User: The target is the putative restriction-modification system control element Bcll from Eubacteriales, and the binder is a nanobody.

Target: MVDTKLIGAVIQQLRQRKGISQEVLSGLAGLDRTHYSKIERGLRSPTIDTLFKIGSALQMPPHQILEEIEQELERRGSGGETQ

Starting nanobody: QVQLVESGGGLVQPGGSLRLSCAASGFTFSPDIEIIMGWFRQAPGQGLEAVAAIRWDGGTTYYADSVKGRFTISRDNSKNTLYLQMNSLRAEDTAVYYCAAFVYYLPNPYKNKTYWGQGTLVTVSS

The two are predicted to dock like this:
Amino acid sequence: MVDTKLIGAVIQQLRQRKGISQEVLSGLAGLDRTHYSKIERGLRSPTIDTLFKIGSALQMPPHQILEEIEQELERRGSGGETQ
Amino acid sequence: QVQLVESGGGLVQPGGSLRLSCAASGFTFSPDIEIIMGWFRQAPGQGLEAVAAIRWDGGTTYYADSVKGRFTISRDNSKNTLYLQMNSLRAEDTAVYYCAAFVYYLPNPYKNKTYWGQGTLVTVSS
């Protein structure tokens, strides 16, 4: 089972770290605001296309977003390293 | 080559107004491309803040909570120019303002590109 709540939380943290509201981020990404809100709440998984658009709006390549997600999954699954 | 050139910055007193312009050129328009334009700002010693965005078609607008009701983003399709009308300016609005274009290439997102202007300084001070 994919932990979509964790994925949404990581994306939310990245957005908040950049100081961007949900409204403006969804607008910059060309996404429906309700759809974006569901992603952050873990009610929906982002597609690959959506991840590219979120990455553009955050000024982060999608592989860095995936890296943040992978690191958080690892921490919870293995009691892994912080760094 | 896409170019974005901002103008209209300057010194203004609190409560005053300014209108920023961003002249855009070099865009390729097609059904395969979606463009979102926006304004960002960076105050001294601060990170970049997204202020407002608008879809290329002059449609839906988006605003940061800090500027809602005071700022209006708009676009003149005939001139390929983006505007930011800034009213009721406050000292915390002091920043370099950047125009940006988010160009999405729908068949291959690897080609998605963001273009930035050089910035225009807005100083709100007594």

How does this design sit on the target?

Model: It covers a mostly helical patch. Binder I36, F40, A53 and F102 gather around target L28, while binder Y104 hydrogen-bonds to that leucine's backbone. Binder Y62, Y63 and K68 meet target E23, binder E34 pairs with target K53, binder P109 rests on target F52, and binder T114 and W116 contact target Q59. Numbering runs sequentially along each chain, without an antibody scheme. Every structure and effect on binding here is a computed estimate, presumably reasonable but never measured.

User: With that as the baseline, is predicted binding up, down or flat after T114V in the binder?

Model: Flat, so the baseline stays. In CDR3, threonine lies against target Q59 and hydrogen-bonds to it. Valine is similar in size but has no hydroxyl, and only grazes target S56 and Q59. That hydrogen bond appears to contribute little.

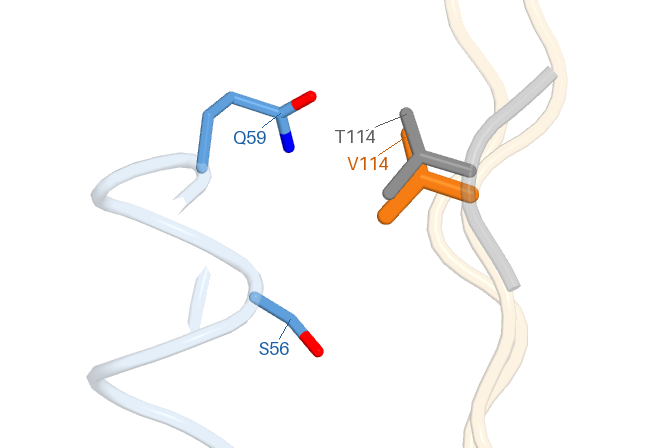
T114V beside target S56 and Q59, with the old side chain gray, the new one orange and target residues blue. These views use one predicted model apiece and draw its polar contacts as dashes; the description keeps to bonds found in a majority of the models.

User: If you tried A53Y, what outcome would you anticipate?

Model: A large decline in predicted binding. This CDR2 alanine sits against target L28, and with tyrosine the nanobody can no longer be placed reliably. A space that suits a methyl group probably cannot take a ring.

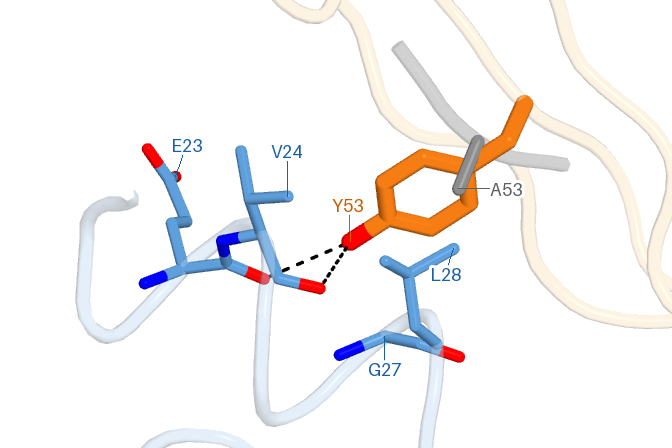
A53Y with target E23, V24, G27 and L28.

User: Can T61A be regarded as beneficial for engaging the target?

Model: No, it is predicted to be inconsequential, and it is not kept. Threonine and alanine at this CDR2 position both just brush target E23, so there seems to be little to lose by shortening the side chain.

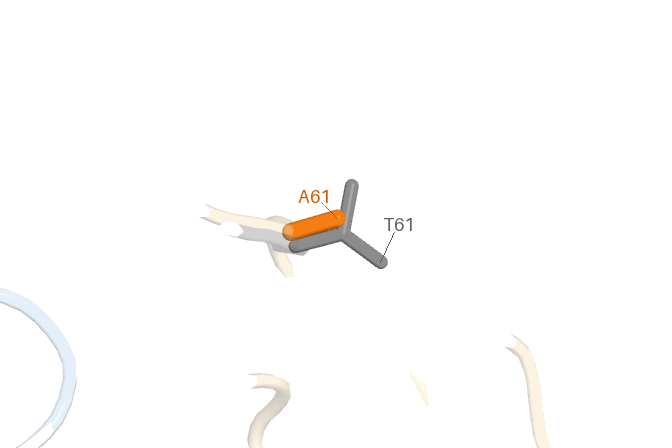
T61A, with no target residue near enough to draw.

User: Up, down or flat after E34D+I36V?

Model: Flat in the prediction, so neither CDR1 swap carries forward. The shorter aspartate loses the salt bridge to target K53, while valine keeps isoleucine's contact with target L28 but lets go of G30. The salt bridge looks dispensable, though the two swaps could be offsetting each other.

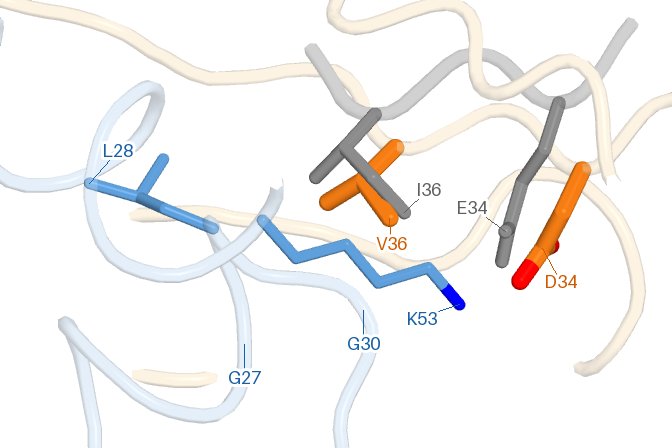
E34D+I36V with target G27, L28, G30 and K53.

User: What would you expect from I36A alone?

Model: An improvement in predicted binding, and it becomes the baseline. Alanine still touches target L28, gives up G30, and the interface rearranges. Binder R55 now hydrogen-bonds to the backbone of target G27 and L28, and binder A50 gains a backbone-to-backbone hydrogen bond with target G19. In exchange, binder F40 leaves target L28, and binder Y104 leaves target A29 and K53. Less bulk plausibly lets the nanobody settle where those new bonds can form.

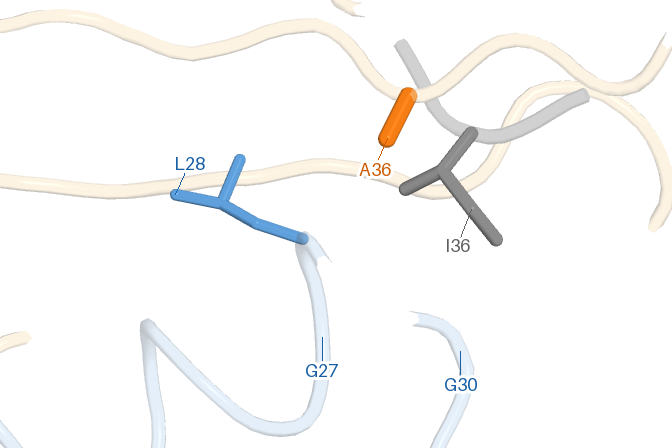
I36A with target G27, L28 and G30.

User: Does R55N count as beneficial?

Model: No, it is predicted to be severely detrimental. In CDR2, arginine donates hydrogen bonds to the backbone of target G27 and L28, and with asparagine no dependable binding arrangement emerges. Asparagine can donate too, but is probably too short to span the gap.

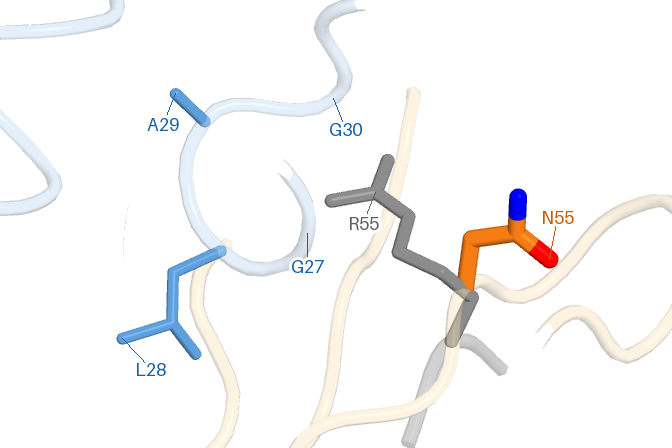
R55N with target G27, L28, A29 and G30.

User: And R55K: up, down or flat?

Model: Down, by the prediction. Lysine keeps the charge but only skims target G27, without arginine's backbone bonds. Binder N112 also loses a hydrogen bond to target S56. Binder E34, F40 and Y104 regain contact with target K53, L28 and A29 respectively, which does not make up the difference. Arginine's forked, hydrogen-bonding tip seems to matter beyond its charge.

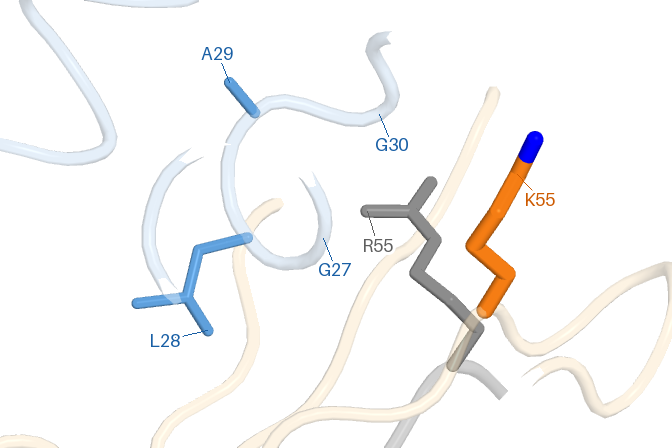
R55K beside the target stretch from G27 to G30.

User: What would you anticipate from R55I?

Model: A steep decline in predicted binding, with the nanobody's placement left uncertain. Isoleucine's branched hydrocarbon cannot replace arginine's hydrogen bonds to target G27 and L28. Together, the swaps here suggest a need for both reach and a guanidinium group, and R55 stays.

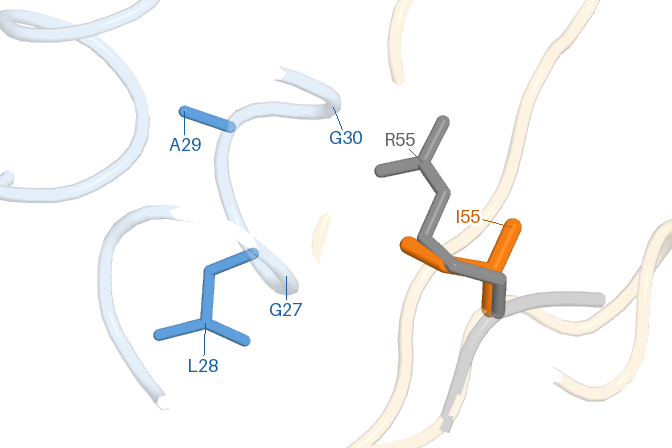
R55I laid onto the baseline's pose, with target G27, L28, A29 and G30.

User: Can Y104W be considered helpful?

Model: No, it is computed to be highly detrimental. This CDR3 tyrosine lies against target L28 and S56 and hydrogen-bonds to the L28 backbone. Tryptophan yields no trustworthy complex, perhaps because its larger ring cannot fit while offering a donor in the same place.

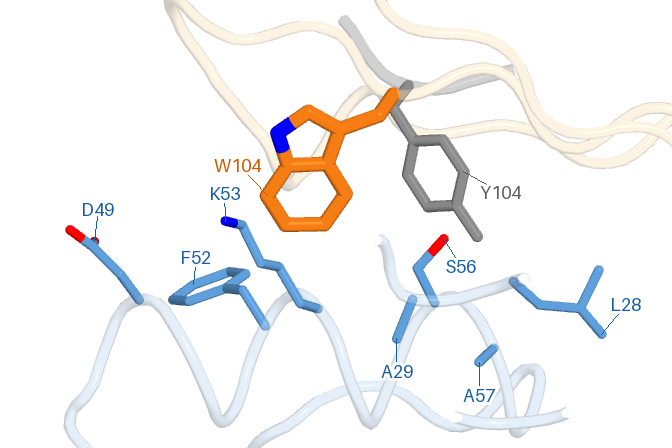
Y104W with target L28, A29, F52, K53 and S56 among the residues drawn.

User: Which way does binding go after Y104F+P109Q?

Model: Far down, in the prediction, with no settled binding position. Phenylalanine lacks the hydroxyl that presumably bonds to the backbone of target L28, and glutamine replaces a rigid CDR3 proline resting on target F52. Either could be responsible, and this step cannot separate them.

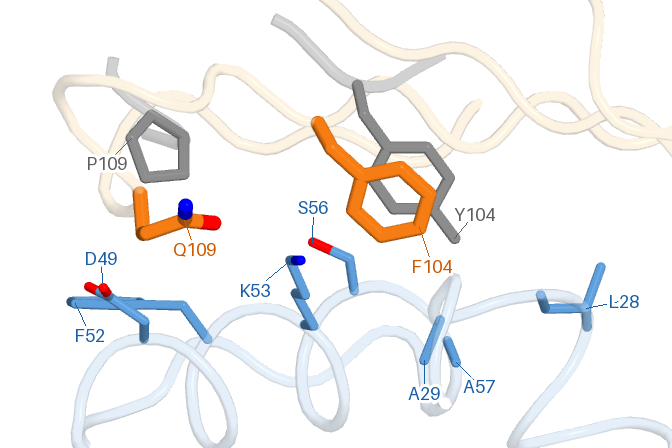
Y104F+P109Q with target residues including L28, D49, F52 and S56.

User: If you tried N112S, what would follow?

Model: A large predicted decline. This CDR3 asparagine hydrogen-bonds to target S56, and the serine variant cannot be positioned with confidence. Serine is also polar, but its shorter side chain may not reproduce the amide's reach and geometry.

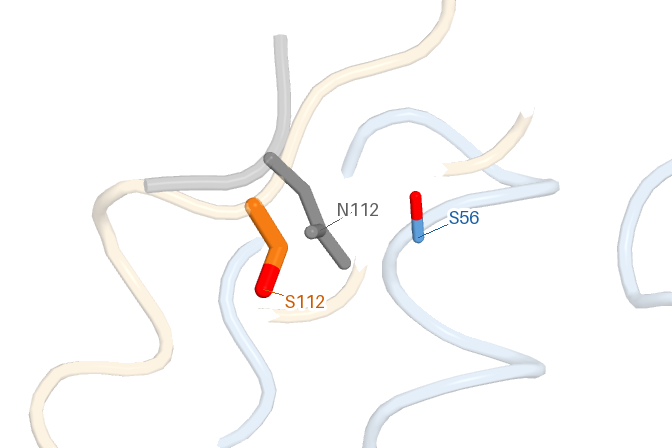
N112S with target S56.

User: Is Y104T beneficial for engagement?

Model: No, it is expected to be very detrimental, and the modelled complex becomes unreliable. Threonine has a hydroxyl, but no ring to carry it toward the backbone of target L28 or to cover L28 and S56. The position appears to need tyrosine's particular combination of shape and donor.

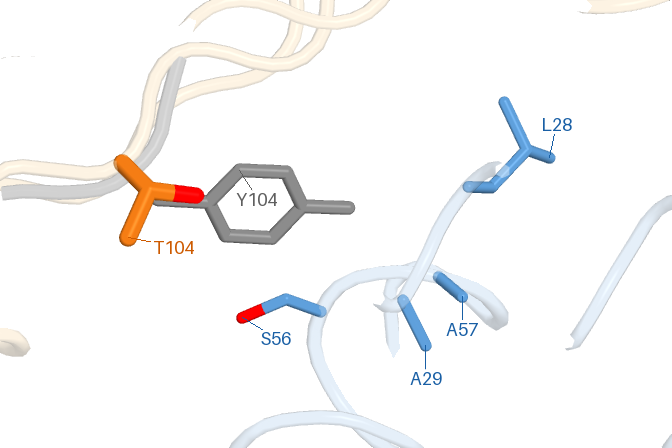
Y104T laid onto the baseline's pose, with target L28, A29, S56 and A57.

User: Up, down or flat with A53F?

Model: Sharply down, as computed. Alanine's contact with target L28 gives way to an uncertain placement, just as with tyrosine. Since phenylalanine has no hydroxyl, ring bulk is the likely problem in both.

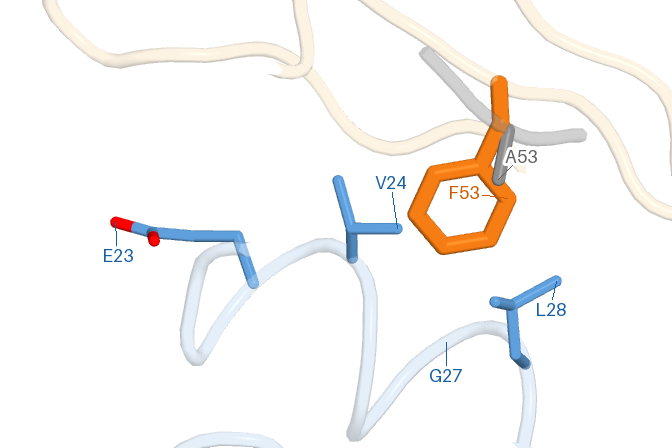
A53F with target E23, V24, G27 and L28.

User: What outcome would you expect from D57R+P107R?

Model: An improvement in predicted binding, and both swaps join the baseline. Neither position, 57 in CDR2 or 107 in CDR3, holds a lasting contact with the target before or after, so contacts do not explain the gain. The added positive charge or altered loop shapes might contribute, but neither swap can be credited alone.

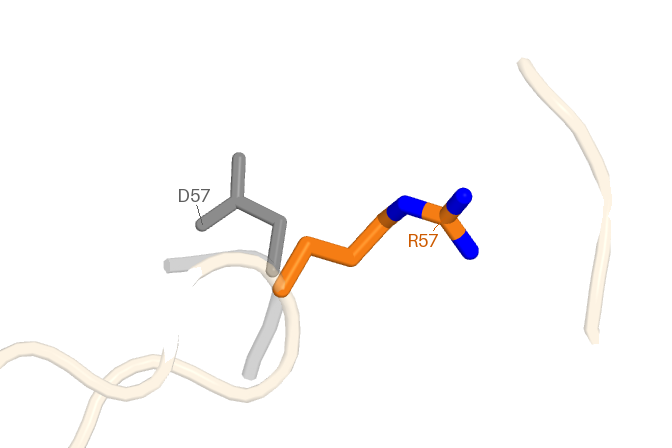
D57R, with no target residue close enough to show.

User: Can N112H be regarded as beneficial?

Model: No, it is predicted to be detrimental. Histidine leans on target F52 and S56 but loses asparagine's hydrogen bond to S56. Binder F40 and Y104 gain contact with target L28, while binder R55 loses its bond to that residue's backbone. The extra packing seems a poor trade for well-aimed hydrogen bonds, so N112 stays.

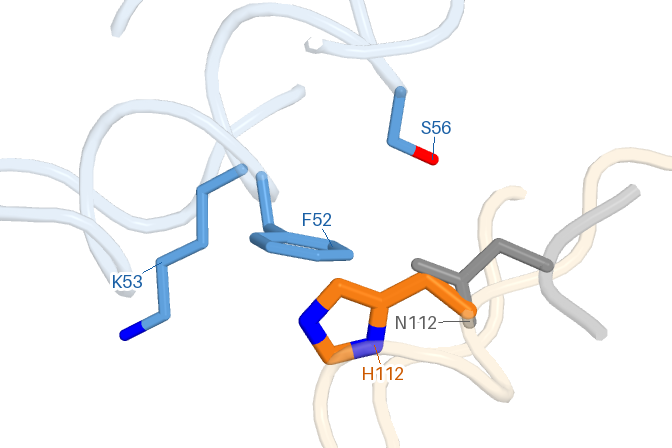
N112H with target F52, K53 and S56.

User: Is binding up, down or flat after G58S?

Model: Up, in the prediction, making this the new baseline. Neither glycine nor serine at this CDR2 position steadily touches the target, so the contacts offer no explanation. Serine allows fewer backbone conformations and might steady the loop carrying binder R55, but that is conjecture.

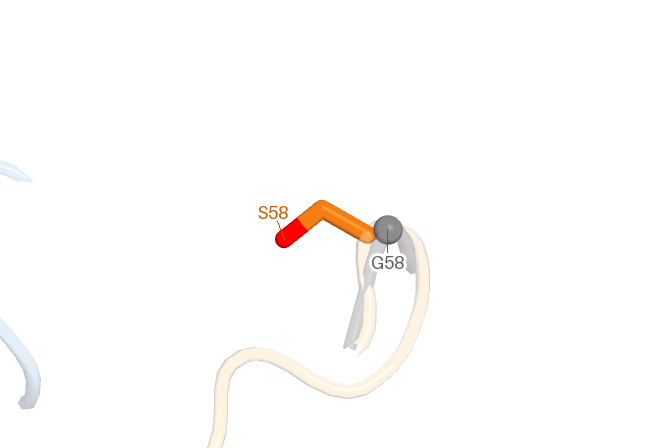
G58S, with no target residue within drawing distance.

User: What would you anticipate from A36I, restoring the starting residue?

Model: A large decline in predicted binding. Isoleucine touches target G27 as well as L28, but binder R55 loses its bonds to their backbone and shifts to target G30 and the backbone of L31. Binder A50 also comes away from target V24. This supports the idea that a small residue at 36 lets R55 take its preferred position, and alanine stays.

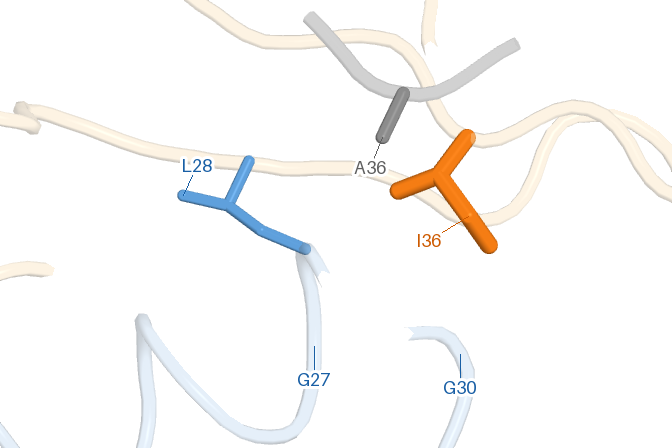
A36I with target G27, L28 and G30.

User: Does Y62V benefit engagement of the target?

Model: No, it is predicted to be strongly detrimental, so it is not kept. This CDR2 tyrosine lies against target E23 and G27. Valine keeps both contacts and adds target V24, but binder Y63 loses its backbone hydrogen bond to E23, and binder D65 comes close to that same negative charge. Binder R55 also loses its bond to target G27 and touches G30. The broad ring may hold a spacing that the neighbouring polar contacts depend on.

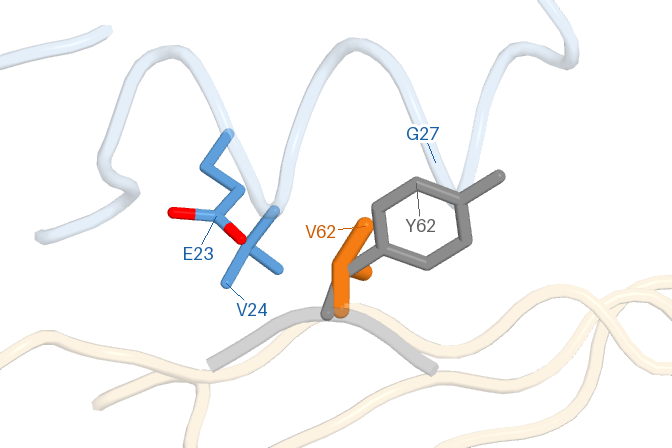
Y62V with target E23, V24 and G27.

User: Which design comes out best overall?

Model: The one carrying I36A+D57R+G58S+P107R. Its predicted binding is far better than the starting design's, and its interface is modelled with confidence.

Final nanobody: QVQLVESGGGLVQPGGSLRLSCAASGFTFSPDIEIAMGWFRQAPGQGLEAVAAIRWRSGTTYYADSVKGRFTISRDNSKNTLYLQMNSLRAEDTAVYYCAAFVYYLRNPYKNKTYWGQGTLVTVSS

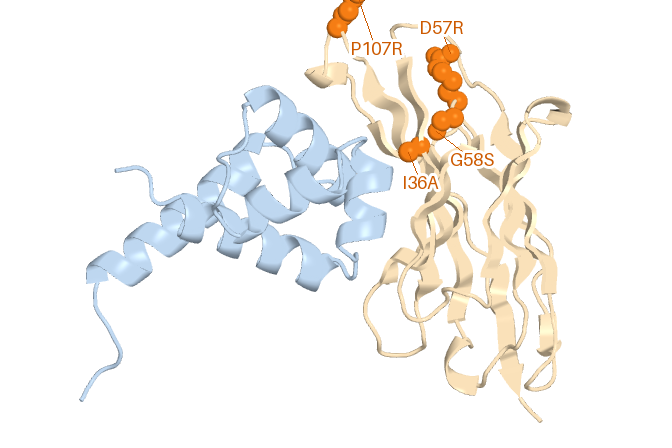
The whole final complex, with the target pale blue, the binder pale orange and the side chains changed from the start as orange spheres.

User: So what does this target want from a binder?

Model: The predictions favor a close fit around target L28, with small alanines at binder 36 and 53 and aromatic rings at 102 and 104. They also favor hydrogen bonds to the target's backbone there, from binder R55 to G27 and L28 and from binder Y104 to L28. On the flanks, they prefer binder N112 bonding to target S56 and the ring of binder Y62 against target E23 and G27.

Binder A50, Y63, K68, P109 and W116 complete the modelled interface, though, like F102, none is swapped alone. Away from the contacts, the R57 and R107 pair and S58 in the binder are favored for unclear reasons, while binder 61 and 114 tolerate the modest swaps tried.

The predictions argue against isoleucine's bulk at binder 36, rings at 53, shrinking Y62, and replacing R55, Y104 or N112, even with chemically similar residues. Added packing is not expected to help when it displaces those hydrogen bonds.